Changing a nanobody against phloem sap 13 kDa protein 1

Our target is phloem sap 13 kDa protein 1, a thioredoxin-family protein from flowering plants.

Its sequence is: MGQLFSSPAADEGNSPVVAIHSENAWNDHWKSHKDSSKLMVIDFSASWCGPCRFIEPAFKAMAAKYTDVVFVKIDVDELSEVAQQWQVQAMPTFVLVKGGSEVGRVVGAKKDELEKKIEQLRA

The starting binder is a nanobody of 121 residues: QVQLQESGGGLVQPGGSLRLSCAASGFTFSKSQLYWVRQAPEKGLEWVSTIFPEEDDTYYADSVKGRFTVSRDNAKNTLYLQMNSLKPEDAAQYYCAKHVFGEGKAFKLYRGQGTQVTVSS

Modelled complex:
Amino acid sequence: MGQLFSSPAADEGNSPVVAIHSENAWNDHWKSHKDSSKLMVIDFSASWCGPCRFIEPAFKAMAAKYTDVVFVKIDVDELSEVAQQWQVQAMPTFVLVKGGSEVGRVVGAKKDELEKKIEQLRA
Amino acid sequence: QVQLQESGGGLVQPGGSLRLSCAASGFTFSKSQLYWVRQAPEKGLEWVSTIFPEEDDTYYADSVKGRFTVSRDNAKNTLYLQMNSLKPEDAAQYYCAKHVFGEGKAFKLYRGQGTQVTVSS
Repeated sequence: MGQLFSSPAADEGNSPVVAIHSENAWNDHWKSHKDSSKLMVIDFSASWCGPCRFIEPAFKAMAAKYTDVVFVKIDVDELSEVAQQWQVQAMPTFVLVKGGSEVGRVVGAKKDELEKKIEQLRA
Repeated sequence: QVQLQESGGGLVQPGGSLRLSCAASGFTFSKSQLYWVRQAPEKGLEWVSTIFPEEDDTYYADSVKGRFTVSRDNAKNTLYLQMNSLKPEDAAQYYCAKHVFGEGKAFKLYRGQGTQVTVSS
């Protein structure tokens, strides 16, 4: 017997990773964050990207661990103009932002390098 | 214009080896992330391997890890896939591929015409 009603929206809503699906949602999120002192980590990925799938569990775990850091996911096929603005040339690309400025970047599914930069830059 | 041309496929026995090549032009090869993908009859595209501009930055699907090695020669603009210990389930059309920025509204996945790998006793 089912113990819960399954819902894709409930799973996405419970994730500490914020998925952005429109340019308006991105602009609103960016406007809200650029005056914040919190580190933001943007995962530029694609659904077809093999290395993106490998690092996804680690990215979600980091989002659960570093509650003082904002974790965002953008699908480059969905938001290609945003990916272009940030000069994304490979997937995944992680852009680290603080105070409205890029403070770091990790290209590829390099989970240890990403976590090290988050630890370094979240303070 | 991005151009990718695969070669080196053929017929091998189980346990055999093949080396695939992908000649590339129309982009800055040494700064590009590149993929190997494959398609068996009546199946969708399956990701096989990825290599980043750093030659030792490589990733493999679980089904091929330990048997296949992706590499690149930036002087020759050529991507390689060394396939060892081939199995019947590796039989497929193999493609090299690249996401290309600026081709329409989204990143576009370009691939070549492919090269056929057949594994039979």

Numbering runs sequentially along each chain, without an antibody scheme. Every structure and every effect on binding here comes from computation, not experiment.

The site includes target W48, P51 and F54, loops around A90, M91 and G108 to K110, and a stretch from V76 to V88 containing a short helix. The binder meets it with framework residues and its three variable loops, CDR1, CDR2 and CDR3. Each mutant is made from the running best, initially the starting design, and changes always name binder residues.

F101, in CDR3, rests against target Q84. Would one anticipate F101W to bind less well than the running best? No, comparable binding is predicted, and the change is dropped. Tryptophan adds contact with target S80 and A83 and a hydrogen bond to the V88 backbone, but binder F107 loses A83, perhaps cancelling the gain.

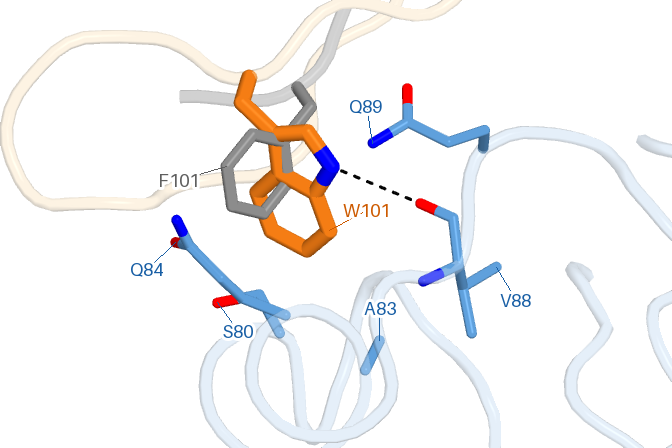
F101W is shown with the old side chain gray, the new one orange, and target S80, A83, Q84 and V88 blue. Here and below, any dashes link polar atoms that lie close in one sampled model; some don't hold up in repeat predictions, and the text doesn't count them.

Binder Y35 and L109 both lean on target W48. Would Y35V with L109M tighten or loosen the grip? Likely neither, by the prediction, so the running best stands. Neither new residue keeps a steady contact, which suggests that these two touches on W48 are dispensable.

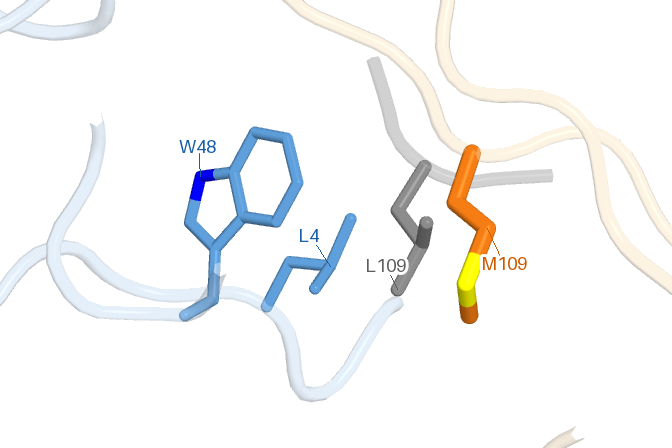
L109M is shown with target L4 and W48.

Return to F101 and its contact with target Q84. Is it correct to say that F101Y outperforms the running best? No, predicted performance is on par, and phenylalanine stays. Tyrosine hydrogen-bonds to the target's V88 backbone, but binder Y59 loses its bond to the A109 backbone, possibly an even trade.

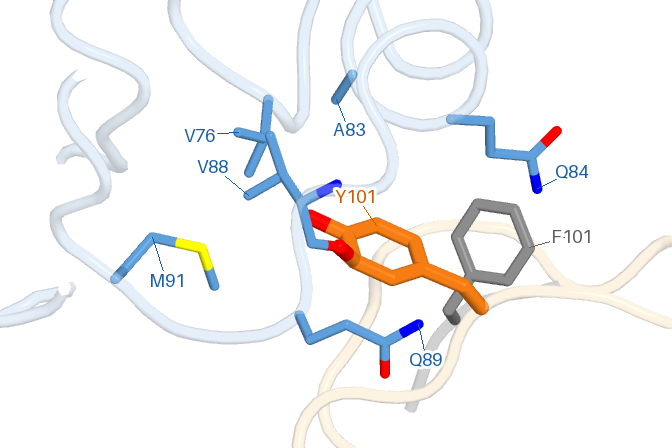
F101Y is shown with target A83, Q84 and V88.

Binder T50 touches target P51, and binder H99 lies against W48 and M91. How does T50V with H99F alter recognition? Predicted recognition worsens, and both are discarded. The mutant cannot be placed reliably on the target, so contacts cannot tell us which change is responsible.

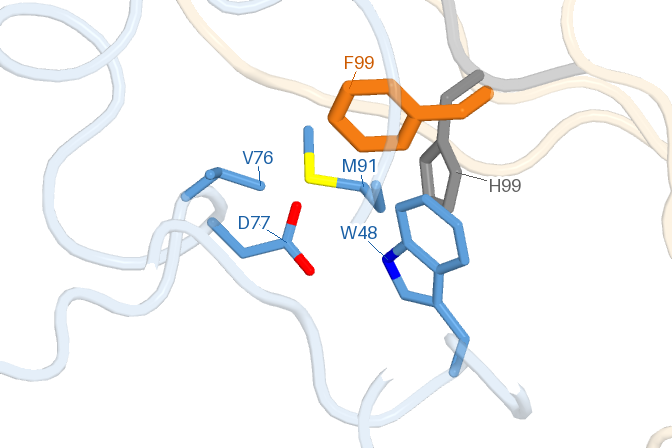
H99F is shown with target W48, V76 and M91.

In CDR3, F101 touches target Q84, F107 sits among V76, A83, V88 and M91, and K108 has no steady partner. Should we anticipate weaker binding from F101Y, F107Y and K108Y together? No, better binding is predicted, and this becomes the running best. Y107 hydrogen-bonds to target S80, Q84 and the V88 backbone, Y101 reaches S80, and binder K105 gains a salt bridge to E81. Y108 stays unengaged. Tyrosine plausibly suits this partly polar patch by offering both ring and hydroxyl, though no single change can claim the credit.

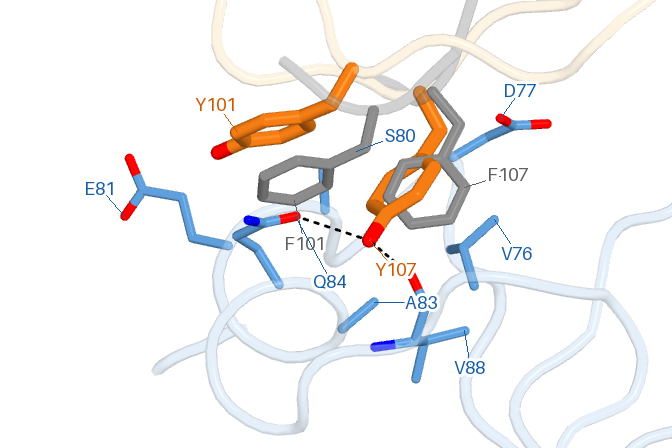
F107Y and F101Y are shown with target S80, E81, Q84 and V88.

Binder Q33 touches target A90 and bonds to the M91 backbone, Y59 covers target P51, F54 and A109, and L109 meets target W48. Would Q33L, Y59R and L109I tighten or loosen the grip? Loosen it greatly, in the prediction, and none is kept. No dependable pose emerges; losing the glutamine's hydrogen bond or the tyrosine's broad ring could be the cause.

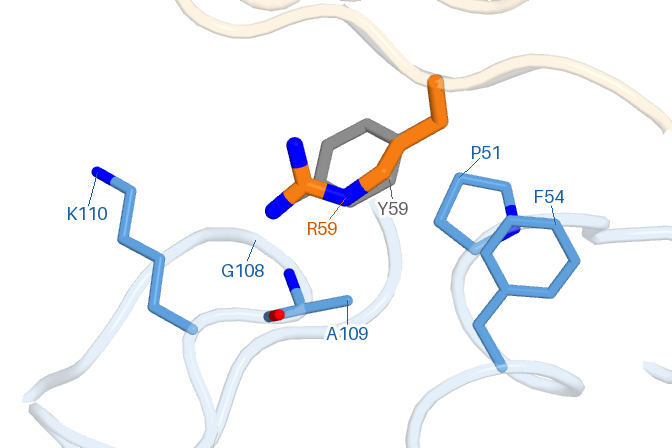
Y59R, laid onto the earlier design's pose, is shown with target P51, F54 and A109.

Binder F52 contacts target P51, A90, M91 and G108, while Y101 and Y107 hold the helix around target S80 and Q84. Does combining F52L, Y101F and Y107F outperform the running best? No, it is predicted to underperform badly and is dropped. Leucine only grazes the target, and the hydrogen bonds at 107 vanish, so two parts of the interface probably weaken at once.

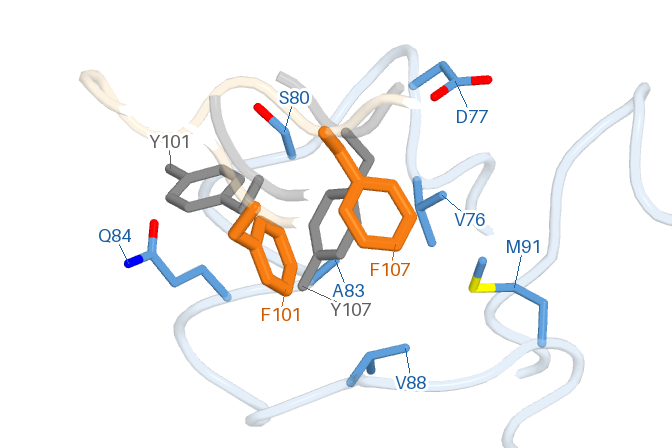
Y107F and Y101F are shown with target V76, S80, Q84 and M91.

Binder Y101 lies on target S80 and Q84, and K105 pairs with target E81. How does Y101N with K105S alter recognition? Modelled recognition worsens, so we keep neither. Asparagine merely brushes the target, serine touches E81 without a salt bridge, and binder D57 loses its bridge to target K110. The shorter side chains may simply offer the helix too little.

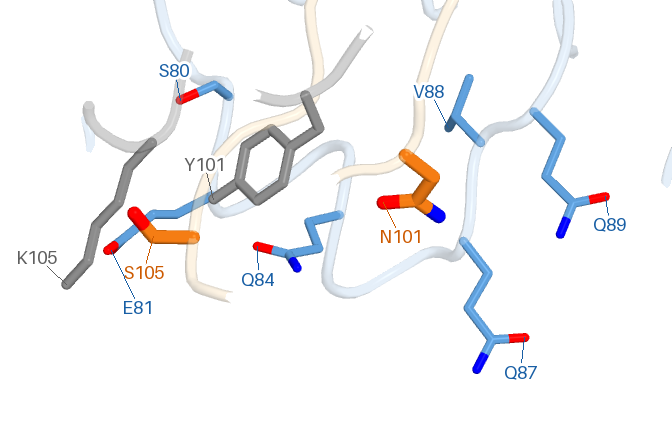
K105S and Y101N are shown with target S80, E81 and Q84.

Consider F52 again, set against target P51, A90, M91 and G108. Would one anticipate F52Y to bind less well? Yes, weaker binding is predicted, and the mutant is set aside. Tyrosine bonds to the M91 backbone but gives up P51 and A90, while binder Y107 loses its bond to Q84. Accommodating the hydroxyl seems costly in this setting.

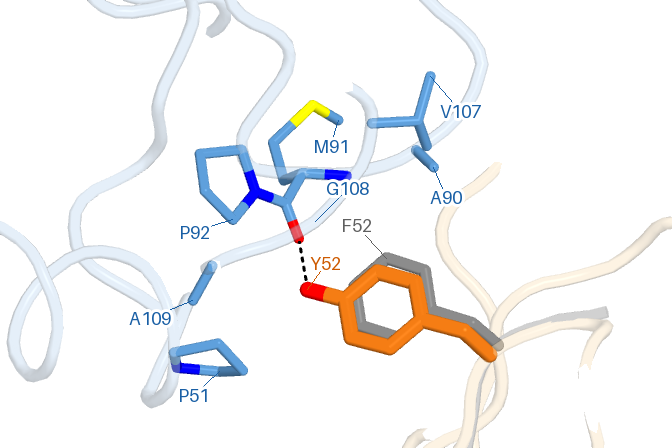
F52Y is shown with target P51, A90, M91 and G108.

Binder Q33 and F52 both engage target A90 and M91. Would Q33D with F52L tighten or loosen the grip? The computed grip loosens sharply, and the running best stands. With no trustworthy pose, we can only suspect that two smaller residues leave this target loop poorly held.

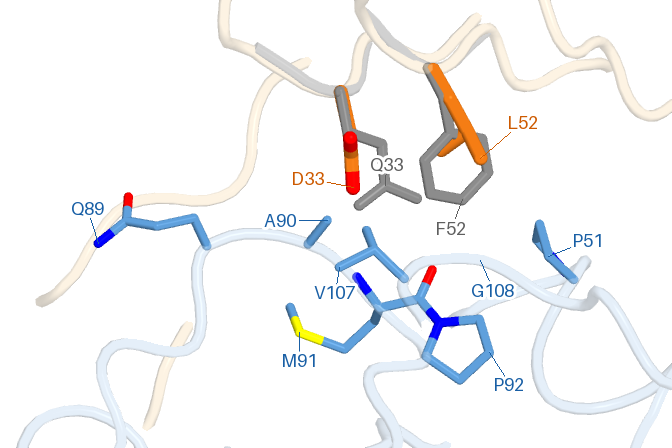
F52L and Q33D, laid onto the earlier design's pose, are shown with target P51, A90 and M91.

In CDR3, H99 touches target W48 and M91, G102 has no steady contact, and K105 engages target S80 and E81. Is it correct that H99L, G102E and K105R together outperform the running best? No, they are predicted to be on par and are not kept. Leucine retains histidine's partners and adds target Q89, while E102 and R105 make no lasting contact. The E81 salt bridge therefore looks dispensable, or at least replaceable.

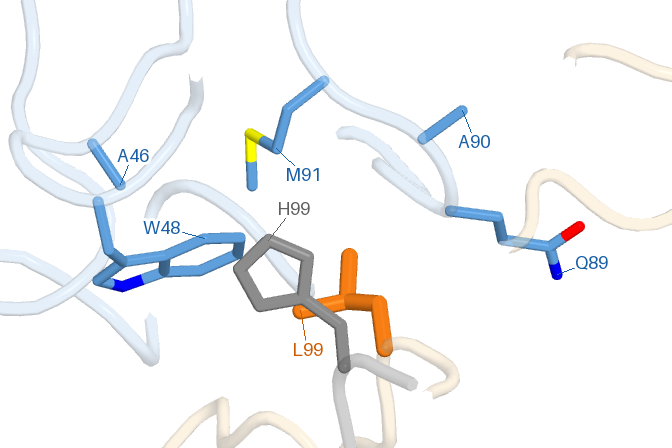
H99L is shown with target W48, Q89 and M91.

Q33 bonds to the target's M91 backbone, and K105 pairs with target E81. How does Q33I with K105R alter recognition? Predicted recognition becomes far worse, and both are dropped. There is no reliable pose, but K105R was just tolerated in other company, so suspicion falls on isoleucine, whose branched side chain cannot hydrogen-bond.

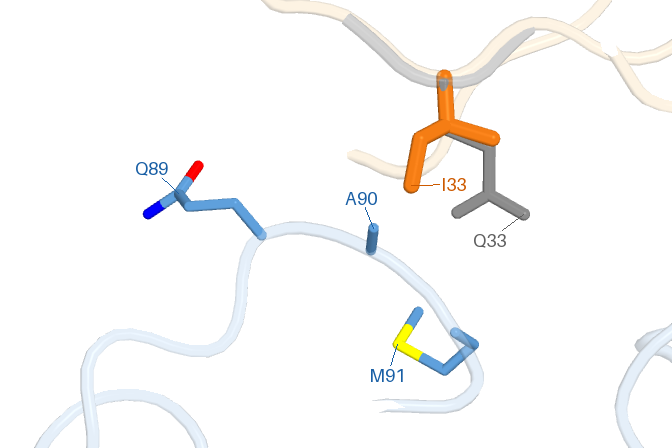
Q33I, laid onto the earlier design's pose, is shown with target Q89, A90 and M91.

Binder F52 and H99 both touch target M91, with H99 also on W48. Should we anticipate weaker binding from F52Y with H99P? No, better binding is predicted, and both enter the running best. Y52 bonds to the M91 backbone, proline keeps W48 and M91, and binder Y107 retains its bond to Q84. Since F52Y alone did worse, proline makes the difference here, perhaps by stiffening the base of CDR3. Whether it helps alone is untested.

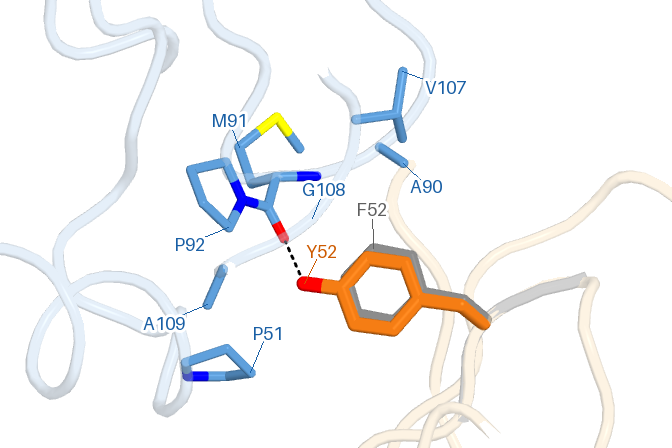
F52Y is shown with target P51, M91 and G108.

Binder A106 only skims target S80. Would A106G tighten or loosen the grip? Tighten it, the prediction says, and the change is carried forward. Glycine itself still hardly touches S80, but binder Y101 gains a hydrogen bond to target E81 and Y107 settles against Q84, although Y52 loses its packing against M91. Glycine's backbone freedom may let its neighbours seat better.

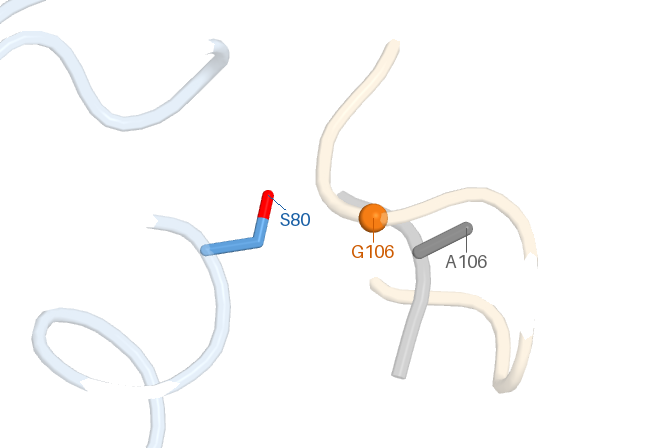
A106G is shown with target S80.

E54, in CDR2, now makes only glancing contact with target K110. Does E54D outperform the running best? No, computed performance is on par, and glutamate stays. The shorter aspartate has no steady partner, suggesting that this contact contributes little.

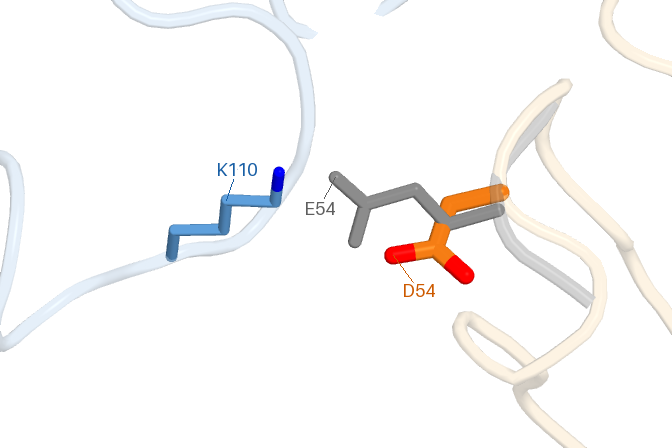
E54D is shown with target K110.

While E54 brushes target K110, Y107 lies among target V76, S80, A83, Q84 and V88 in a web of hydrogen bonds. How does E54L with Y107N alter recognition? Predicted recognition worsens greatly, and neither is kept. The binder shifts, L54 holds nothing, and N107 reaches only V76. Given the tolerance for E54D, the lost tyrosine is the likelier cause.

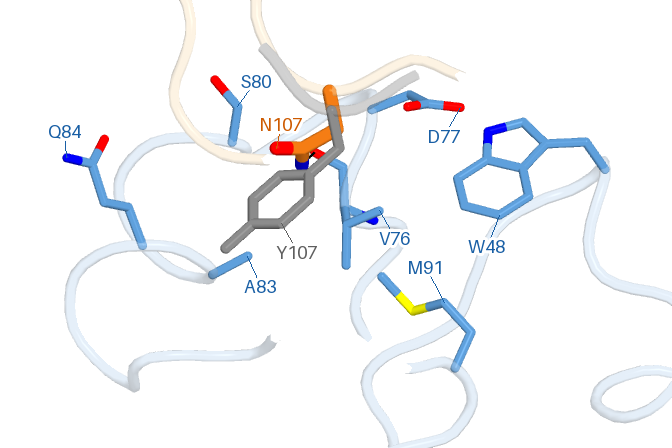
Y107N is shown with target V76, S80, A83 and Q84.

Q33 holds target A90 and M91, T50 meets target P51, and Y107 lies along the helix. Would one anticipate weaker binding from Q33M, T50N and Y107A? Yes, far weaker binding is predicted, and all are discarded. The pose moves, N50 still meets P51, M33 packs without its hydrogen bond, and A107 touches only target V76. The losses at 33 and 107 may both matter.

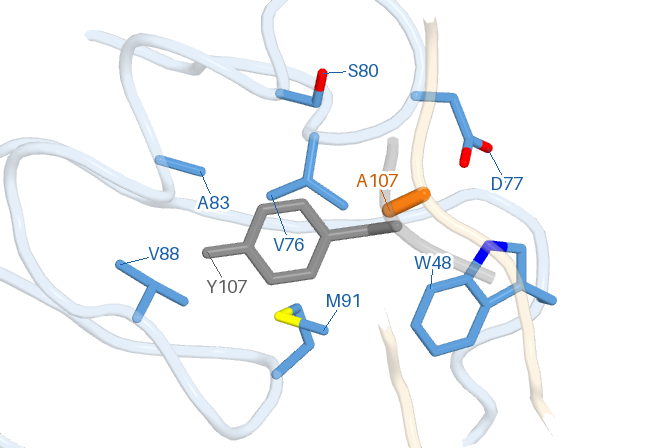
Y107A is shown with target V76, S80, A83 and V88.

Q33 and Y107 both bond to the target's backbone, at M91 and around V88 respectively. Would Q33F with Y107Q tighten or loosen the grip? Loosen it severely, by the prediction, so the running best stands. No pose is dependable, but plausibly phenylalanine lacks the polar group wanted at 33, and glutamine the ring wanted at 107.

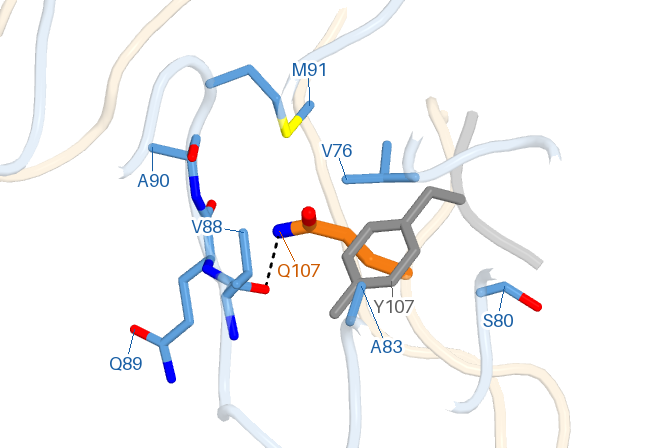
Y107Q is shown with target V76, S80, A83 and V88.

The overall best carries F52Y, H99P, F101Y, A106G, F107Y and K108Y, and is predicted to bind far better than the start, with a confidently modelled interface.

Its sequence is: QVQLQESGGGLVQPGGSLRLSCAASGFTFSKSQLYWVRQAPEKGLEWVSTIYPEEDDTYYADSVKGRFTVSRDNAKNTLYLQMNSLKPEDAAQYYCAKPVYGEGKGYYLYRGQGTQVTVSS

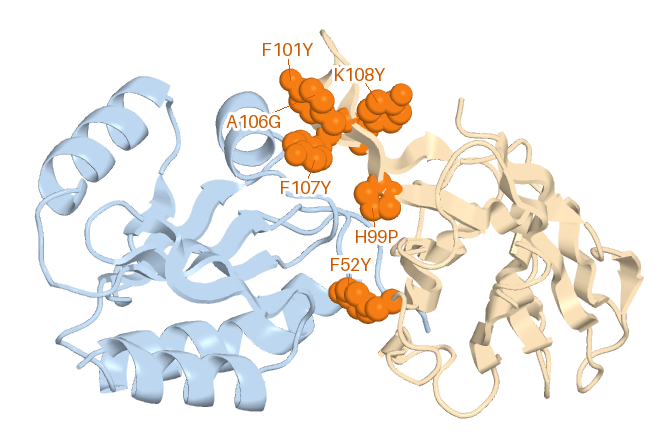
The final complex shows the target in pale blue and the binder in pale orange, with side chains that differ from the start as orange spheres.

So what does this target want? The predictions favor side chains that pack and hydrogen-bond at once: tyrosine at binder 107 against the target's V76 to V88 stretch, tyrosine at 101 beside S80, E81 and Q84, and glutamine at 33 reaching the M91 backbone. They favor glycine at 106, and tyrosine at 52 when proline occupies 99. Binder W47 and Y59 lay aromatic rings over target P51 and F54, and binder D57 pairs with K110, though none of these is tested alone. Binder 35, 54 and 109 appear more forgiving.

The predictions argue against shrinking the rings at 52, 101 or 107 and against replacing Q33, remembering that those changes always came with others. They also warn against judging a change by its new hydrogen bond, which seems to pay only when the rest of the interface keeps its hold.